# Substitutions in an antibody Fv against a Lacticaseibacillus helix-turn-helix domain-containing protein

Target sequence: MMLSLKDVREKRGYTQPELAEKVGVSQSLISQMEQGKKNGSVSTNMKLATFLGVSVEAILHGPKFTQSNNEKQEAKR

Starting Fv: VH: QVQLVESGGGVVQPGRSLRLSCAASGFTFSSYNMHWVRQTPDRGLEWVAIISKGGSFKFYADSVKGRFTISRDNYKNTLYLQMNSLRAEDTAVYFCARVLSRRDPSTGLAYWGQGTLVTVSS VL: DIQMTQSPSTLSASVGDRVTITCRASQSINNVLAWYQQKPGKAPKLLIYKVSSLHTGVPSRFSGSGSGTEFTLTISGLQPDDFVTYYCLQDYFTSTFGQGTKVEIK

Computed backbone of the complex, before any changes:
Amino acid sequence: MMLSLKDVREKRGYTQPELAEKVGVSQSLISQMEQGKKNGSVSTNMKLATFLGVSVEAILHGPKFTQSNNEKQEAKR
Amino acid sequence: QVQLVESGGGVVQPGRSLRLSCAASGFTFSSYNMHWVRQTPDRGLEWVAIISKGGSFKFYADSVKGRFTISRDNYKNTLYLQMNSLRAEDTAVYFCARVLSRRDPSTGLAYWGQGTLVTVSS
Amino acid sequence: DIQMTQSPSTLSASVGDRVTITCRASQSINNVLAWYQQKPGKAPKLLIYKVSSLHTGVPSRFSGSGSGTEFTLTISGLQPDDFVTYYCLQDYFTSTFGQGTKVEIK
Repeated sequence: MMLSLKDVREKRGYTQPELAEKVGVSQSLISQMEQGKKNGSVSTNMKLATFLGVSVEAILHGPKFTQSNNEKQEAKR
Repeated sequence: QVQLVESGGGVVQPGRSLRLSCAASGFTFSSYNMHWVRQTPDRGLEWVAIISKGGSFKFYADSVKGRFTISRDNYKNTLYLQMNSLRAEDTAVYFCARVLSRRDPSTGLAYWGQGTLVTVSS
Repeated sequence: DIQMTQSPSTLSASVGDRVTITCRASQSINNVLAWYQQKPGKAPKLLIYKVSSLHTGVPSRFSGSGSGTEFTLTISGLQPDDFVTYYCLQDYFTSTFGQGTKVEIK
């Protein structure tokens, strides 16, 4: 099972503003990434992975919002 | 001085329930993630569960998922572990543990209680 | 799940020896690895976190190193109090302890 960005952030004890400050982005971007509304840049995602102590793949939710996500909706249904 | 004191252990029959408590003092309890870890002579240390400082994130080892519930009361400075449908393999000393720092990608459980023994037997 | 294989299970040594204990992860875990010491009847004690960071109050004869999938704890100049059990802990997604290494006097 893969943890979401929100799960990993909370596991590491960060609030959204605290994580945003560490990475150097807005809290709004962190919130939108957690909601699946935006992806971070390569640089942002690498900083997130570093501060959260996980791989970049563990942060990314790209597969959840691709055609695989549409095919995954078959399992959801 | 950070102190963690577990209580609520005892001898129970399989299938029964038990609730462990961990009283915290000497630090701002609500600022730290907390863990339960258990230990047996033959299996060593086994991580059980984590709860975030605000209580909104909880995660469990596969061996206890669906049977155990971690919770906290930040006004009473107390961590809990509700253990339902107990099995013989749940027999262990249970420790509560606090993370090293309030926020940091850290693997450090820096402060531990002395443990409370749970024995599950007929 | 990430498996942690700790070796050796038992290590015989003399006071003053330099010893190493190894933990191998089934996949890369970045630097989210800690080492613990445990004396009989006591709770574990944090020695090292983030692979190589020495926890406050831990003697400098303890050191950690490694990356990727292989990590070591080194004790340079074993003291009488060091003949106890050691565990590694990974905390990448889930948390997993190694099975432990008992260091015994030769």

The site centres on the target's helical stretch from Lys6 to Arg12 and the following loop, Gly13 to Thr15. It also takes in Met1, Leu3, Glu18 and the region from Phe51 to Ala58. Binder residues carry H: (heavy chain) or L: (light chain), and target residues have no prefix. Numbering runs sequentially along each chain.

All structures and binding outcomes here are computer predictions, not measurements. Each step alters the parent, meaning the best design so far, and is compared with it.

## Polar and aromatic contacts around Lys11 and Arg12

Problem 1. H:Lys53 in CDR-H2 lies against Gly13 and hydrogen-bonds to its backbone, while H:Arg102 in CDR-H3 grazes Arg12 and Gly13. Is H:Lys53→Gln + H:Arg102→Gln predicted to bind more strongly or more weakly than the parent?

Solution. More weakly, so the parent stays. The variant has no reliable pose. Losing positive charge near the acidic Glu10 and Glu18 may hurt, but the substitutions cannot be judged separately.

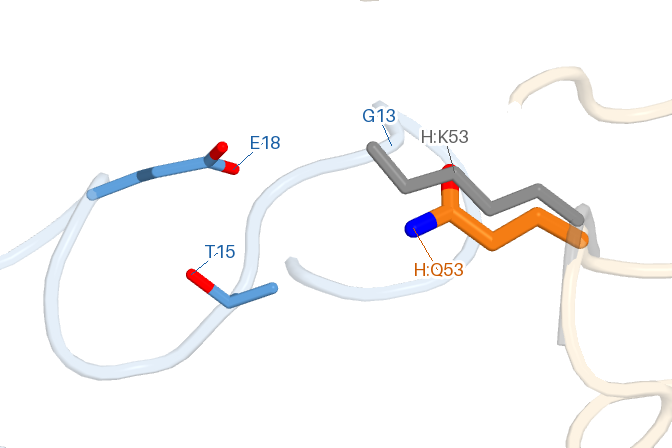
H:Lys53→Gln near Gly13, Thr15 and Glu18, overlaid on the parent's pose, with the old side chain gray, the new one orange and target residues blue. These views use one predicted model apiece and draw its polar contacts as dashes; some don't hold up in repeat predictions, and the text doesn't count them.

Problem 2. L:Phe93 in CDR-L3 rests on the hydrophobic Leu3, Val8, Val54 and Ala58. Could L:Phe93→Tyr boost predicted affinity?

Solution. No, binding likely stays level, and the parent is retained. The tyrosine only brushes Met2, Leu3, Lys11, Ser55 and Ala58. The contacts do not explain why this looser fit costs nothing.

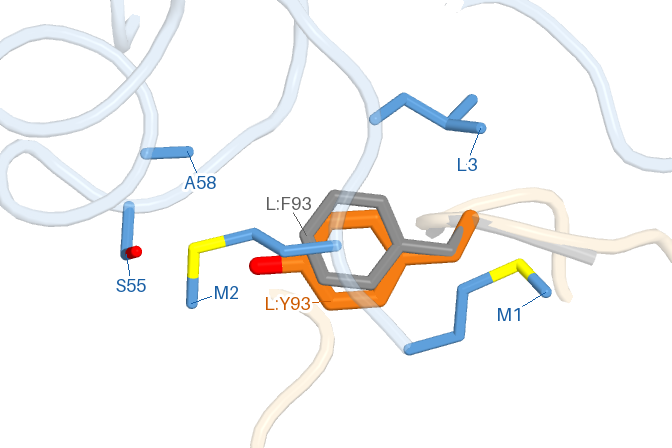
L:Phe93→Tyr near Met1, Leu3, Ser55 and Ala58, with the parent overlaid on the new pose.

Problem 3. H:Phe57 in CDR-H2 covers Asp7, Glu10 and Lys11, and its backbone hydrogen-bonds to Glu10. H:Pro105 in CDR-H3 sits against Tyr14, Phe51 and Leu52. Which way does predicted binding move with H:Phe57→Gln + H:Pro105→Leu?

Solution. Downward, and the pair is dropped. No dependable pose emerges. Glutamine lacks the ring's flat face and leucine lacks proline's rigidity, so either could be responsible.

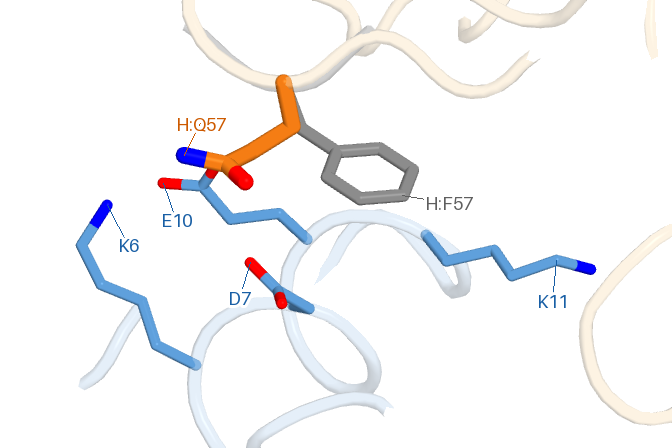
H:Phe57→Gln near Asp7, Glu10 and Lys11, overlaid on the parent's pose.

Problem 4. L:Asp91 in CDR-L3 forms salt bridges with Lys11 and Arg12, and its backbone hydrogen-bonds to Arg12. Which better describes L:Asp91→Asn in the model, a stronger binder or a weaker one?

Solution. A weaker one, so aspartate stays. The pose becomes uncertain. Asparagine is nearly the same size but neutral, which suggests that this basic patch favors a negative charge.

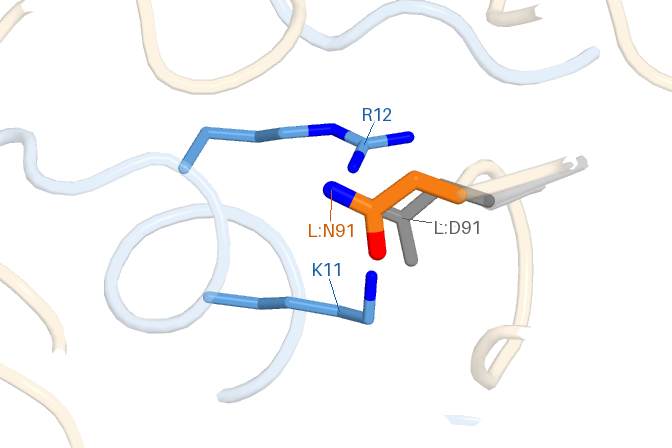
L:Asp91→Asn beside Lys11 and Arg12, overlaid on the parent's pose.

Problem 5. H:Asn33 in CDR-H1 hydrogen-bonds to the backbone of Glu10 and Lys11, as H:Lys53 does to that of Gly13. Could H:Asn33→Asp + H:Lys53→Gln raise predicted affinity?

Solution. No, it likely reduces binding, and the parent stands. The model cannot place the variant with confidence. Aspartate cannot donate hydrogen bonds to backbone carbonyls as asparagine can, but H:Lys53→Gln, shared with step 1, could equally be the cause.

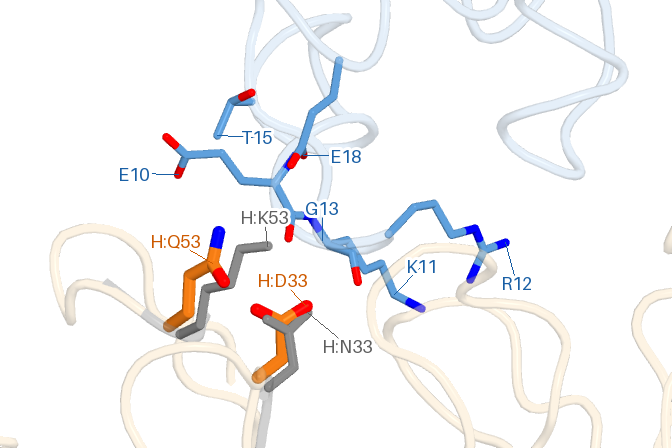
H:Asn33→Asp + H:Lys53→Gln near Glu10, Lys11, Gly13 and Glu18, overlaid on the parent's pose.

## The light-chain loops and the edge of CDR-H2

Problem 6. L:Val32 in CDR-L1 only just reaches Arg12 and Gly53. In which direction, if any, does L:Val32→Phe move predicted binding?

Solution. Sharply upward, and this variant becomes the parent. The ring presses against both residues, probably filling space that valine leaves empty. Aromatic faces suit both arginine's flat guanidinium group and glycine's exposed backbone.

The pose also shifts. H:Ser52 gains a hydrogen bond to Glu10, L:Asn30 gains one to the Gly53 backbone, and L:Phe93 reaches Asp7. H:Phe59 leaves Leu3, and H:Pro105 leaves Phe51 and Leu52.

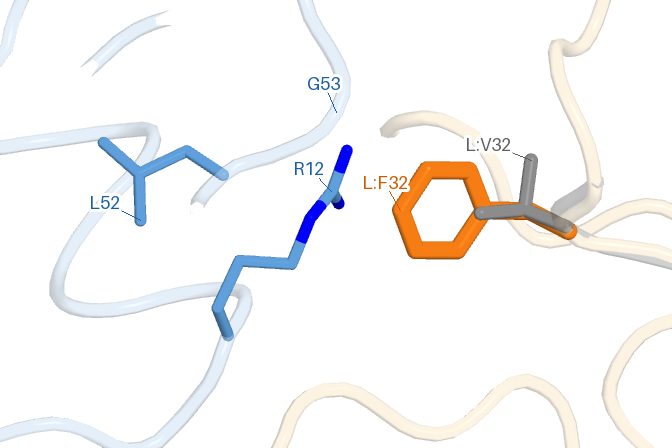
L:Val32→Phe near Arg12, Leu52 and Gly53, with the earlier binder overlaid on the new pose.

Problem 7. L:Phe93 now touches Met1, Leu3, Asp7 and Lys11. On this parent, is L:Phe93→Tyr a stronger or a weaker predicted binder?

Solution. Neither; it is about equivalent and is not kept. Tyrosine contacts Met1, Met2, Leu3 and Val54. H:Phe57 reaches Leu3, while H:Phe59 and H:Tyr60 meet Asn69. Either ring seems acceptable here.

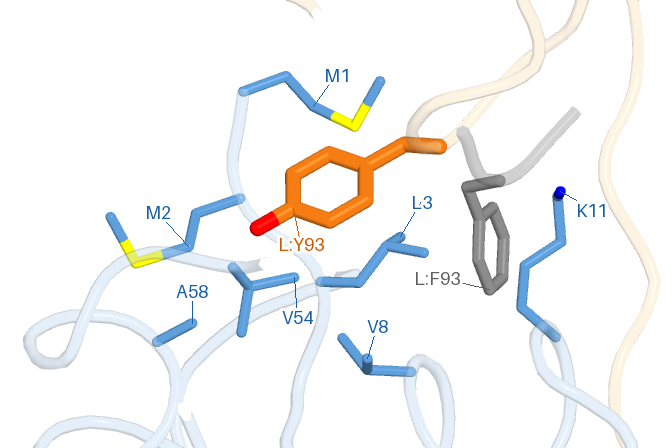
L:Phe93→Tyr among Met1, Met2, Leu3, Lys11 and Val54.

Problem 8. H:Ser56 in CDR-H2 hydrogen-bonds to Glu10. Could H:Ser56→Asn strengthen modelled binding?

Solution. No, it likely stays level, and serine remains. Asparagine makes only glancing contact with Glu10. The lost bond may matter little because H:Ser52 also engages that glutamate in the parent.

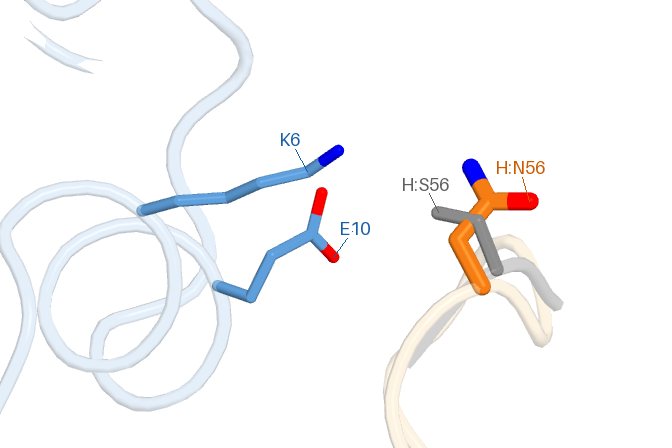
H:Ser56→Asn near Lys6 and Glu10.

Problem 9. H:Phe59 in CDR-H2 has no lasting target contact, and L:Phe93 still touches Met1, Leu3, Asp7 and Lys11. Which way does H:Phe59→Leu + L:Phe93→Tyr move predicted binding?

Solution. Upward, and both substitutions enter the parent. L:Tyr93 spreads over Met1, Met2, Leu3, Val8 and Val54, and H:Phe57 adds Leu3. Since tyrosine alone was neutral in step 7, the gain appears to need H:Leu59, by itself or in combination. Leucine makes no lasting contact either, so its effect may be indirect, perhaps giving nearby rings room to settle.

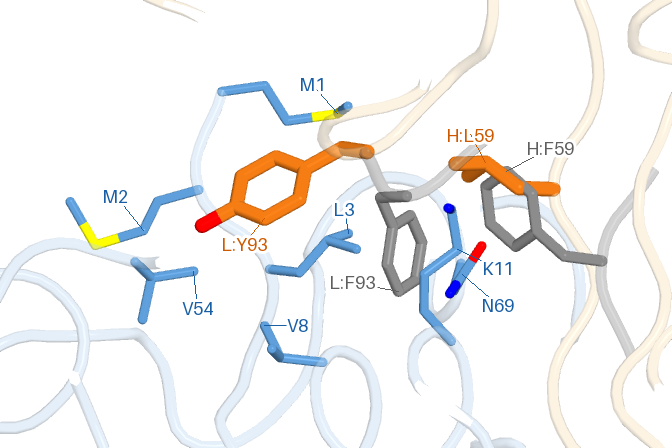
H:Phe59→Leu + L:Phe93→Tyr near Met1, Leu3, Val8 and Val54.

Problem 10. H:Ser56 still hydrogen-bonds to Glu10. Does H:Ser56→Asn make the new parent a stronger or a weaker predicted binder?

Solution. Neither, so the parent is unchanged. Asparagine again scarcely reaches Glu10. The H:Phe57 backbone loses its bond to Glu10, and H:Tyr60 picks up Asn70. The serine's hydrogen bond again looks dispensable.

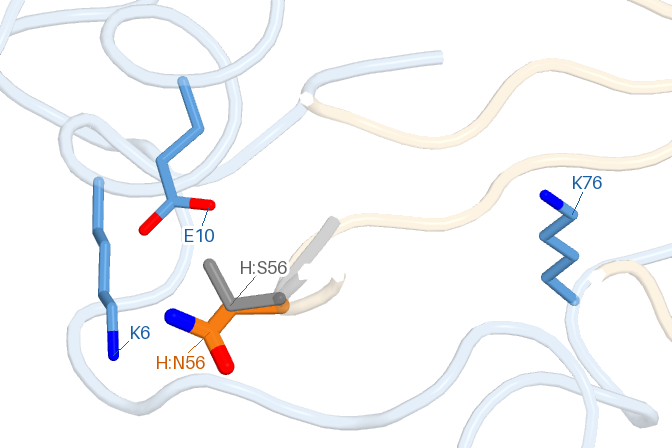
H:Ser56→Asn near Lys6, Glu10 and Lys76.

## The aromatic side chains and CDR-H3

Problem 11. H:Phe57 covers Leu3, Asp7, Glu10 and Lys11. H:Arg103 in CDR-H3 lies against Tyr14 and forms a salt bridge with Glu18. Could H:Phe57→His + H:Arg103→Tyr boost predicted affinity?

Solution. No, it likely reduces binding, and neither is kept. Histidine loses Leu3, while H:Tyr103 touches Tyr14 and Lys22. The pose shifts, H:Lys53 takes over the bridge to Glu18, and L:Tyr93 trades Met2, Val8 and Val54 for Asp7 and Lys11. Poorer hydrophobic packing is a plausible cause, though neither substitution is isolated.

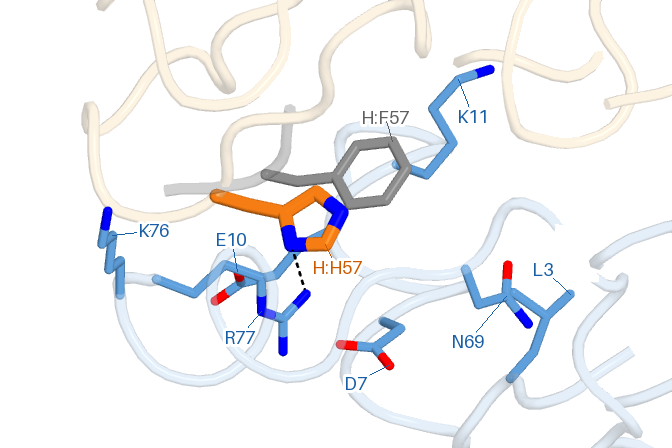
H:Phe57→His near Leu3, Asp7, Glu10 and Lys11.

Problem 12. L:Tyr92 in CDR-L3 leans on Val54, and its backbone hydrogen-bonds to Arg12. What is the direction of any predicted change with L:Tyr92→His?

Solution. Downward, so tyrosine stays. Histidine keeps the Arg12 bond and adds one to the Gly53 backbone, but loses Val54. Next door, L:Tyr93 loses Met2 and Val8. The new hydrogen bond apparently does not repay the lost nonpolar contact.

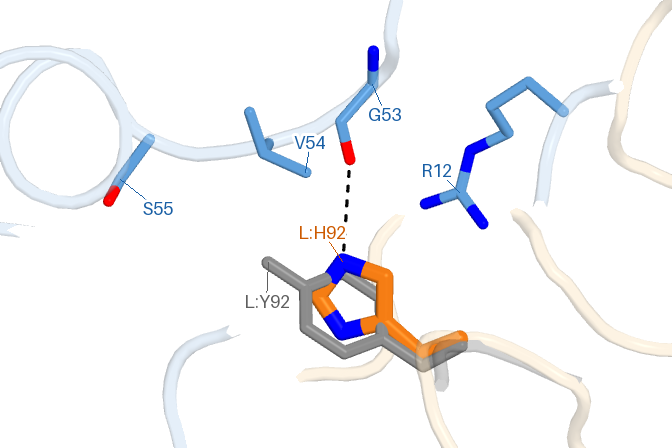
L:Tyr92→His near Arg12, Gly53, Val54 and Ser55.

Problem 13. H:Ser101 in CDR-H3 makes no persistent contact with the target. Is H:Ser101→Pro expected to bind more strongly or more weakly?

Solution. More strongly, and it becomes the parent. Proline also stays clear of the target, but its neighbors rearrange. H:Arg102 settles against Arg12 and hydrogen-bonds to its backbone. H:Arg103 gives up Tyr14 and its bridge to Glu18, while H:Lys53 bridges to Glu18 and stops packing against Gly13. Proline restricts the backbone, so it may hold the loop in a favorable shape.

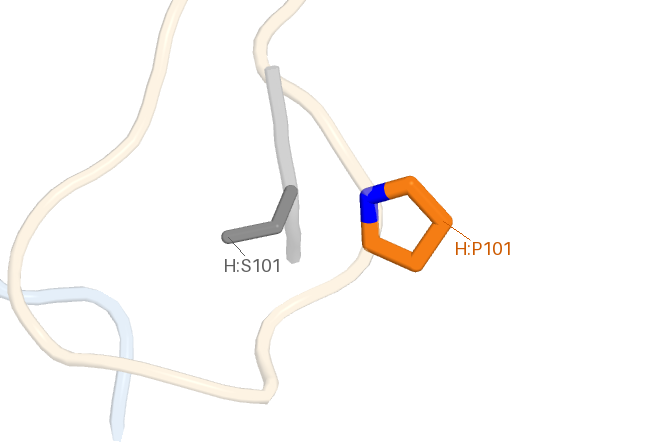
H:Ser101→Pro, with no target residue close enough to be drawn.

Problem 14. L:Phe32 sits against Arg12 and Gly53. Could L:Phe32→Tyr improve modelled binding?

Solution. No, it likely weakens it, and phenylalanine stays. Tyrosine keeps both contacts and adds hydrogen bonds to Arg12 and the Leu52 backbone. However, H:Arg102 and H:Pro105 both lose Arg12, with H:Arg102 turning to Glu18. The hydroxyl may disturb the fit of CDR-H3 around Arg12, and burying it means shedding bound water.

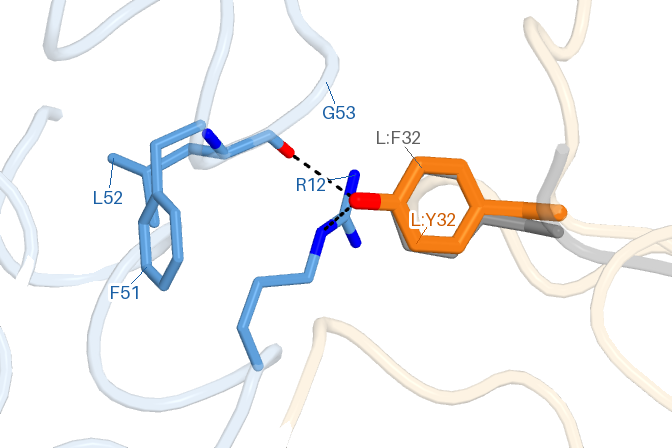
L:Phe32→Tyr near Arg12, Phe51, Leu52 and Gly53.

Problem 15. H:Phe57 still spans Leu3, Asp7, Glu10 and Lys11. Which way does predicted binding go with H:Phe57→Val?

Solution. Steeply downward, and the parent is retained. Valine reaches only Asp7 and Glu10. H:Arg102 leaves Arg12 for Gly13 and Glu18, and H:Lys53 loses its salt bridge. A short, branched side chain probably cannot cover the helix face as the ring does.

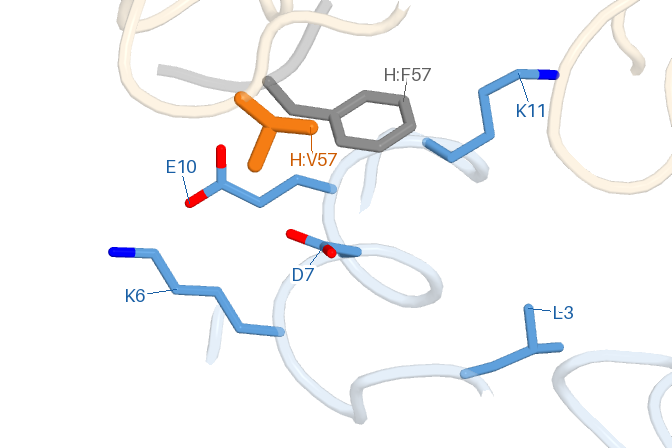
H:Phe57→Val near Leu3, Asp7, Glu10 and Lys11.

Problem 16. H:Phe57 has those same contacts, and L:Asp91 now hydrogen-bonds to Lys11 through its own backbone. Is H:Phe57→Leu + L:Asp91→Gln a stronger or a weaker predicted binder?

Solution. A much weaker one, and it is discarded. No trustworthy pose is found. Losing the ring and losing the charge echo steps 15 and 4, but their shares here are unknown.

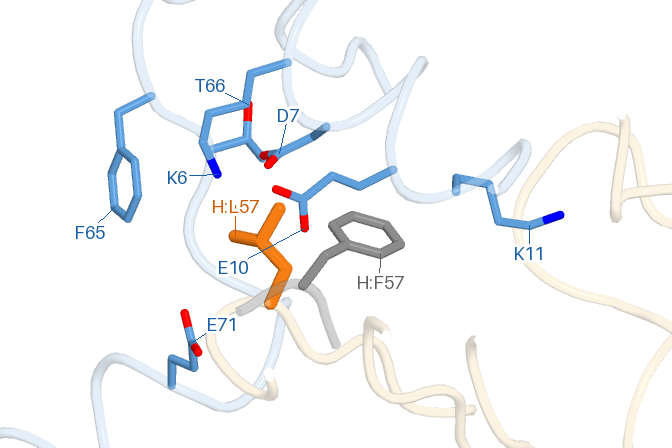
H:Phe57→Leu near Asp7, Glu10 and Lys11, overlaid on the parent's pose.

## The whole interface

The best design is the parent from step 13, carrying H:Phe59→Leu + H:Ser101→Pro + L:Val32→Phe + L:Phe93→Tyr. It is predicted to bind far better than the starting Fv, and its interface is modelled with confidence.

Final Fv: VH: QVQLVESGGGVVQPGRSLRLSCAASGFTFSSYNMHWVRQTPDRGLEWVAIISKGGSFKLYADSVKGRFTISRDNYKNTLYLQMNSLRAEDTAVYFCARVLPRRDPSTGLAYWGQGTLVTVSS VL: DIQMTQSPSTLSASVGDRVTITCRASQSINNFLAWYQQKPGKAPKLLIYKVSSLHTGVPSRFSGSGSGTEFTLTISGLQPDDFVTYYCLQDYYTSTFGQGTKVEIK

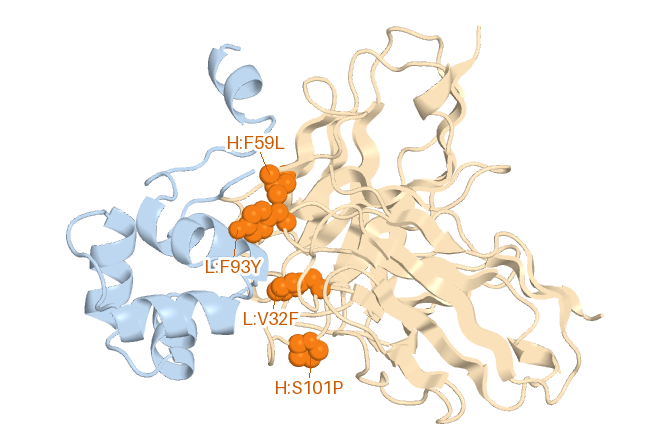
The final complex, with the target pale blue, the binder pale orange and side chains that differ from the start as orange spheres.

## What this target wants

The predictions favor broad aromatic cover. That means phenylalanine at L:32 against Arg12 and Gly53, phenylalanine at H:57 across Leu3, Asp7, Glu10 and Lys11, and tyrosine at L:92 on Val54. At L:93, by the target's hydrophobic N-terminus, phenylalanine and tyrosine perform alike when compared directly.

Among polar positions, the model favors aspartate at L:91, near Lys11 and Arg12. H:Asn33, H:Lys53, H:Arg102 and H:Pro105 hold the stretch from Glu10 to Tyr14, with H:Lys53 also bridging to Glu18. They seem worth keeping, although none is tested alone. H:56 accepts serine or asparagine. Away from direct contact, the predictions favor proline at H:101 and, alongside L:Tyr93, leucine at H:59.

They argue against shrinking H:Phe57, neutralizing L:Asp91, or adding hydrogen bonds at L:32 or L:92 at the expense of packing.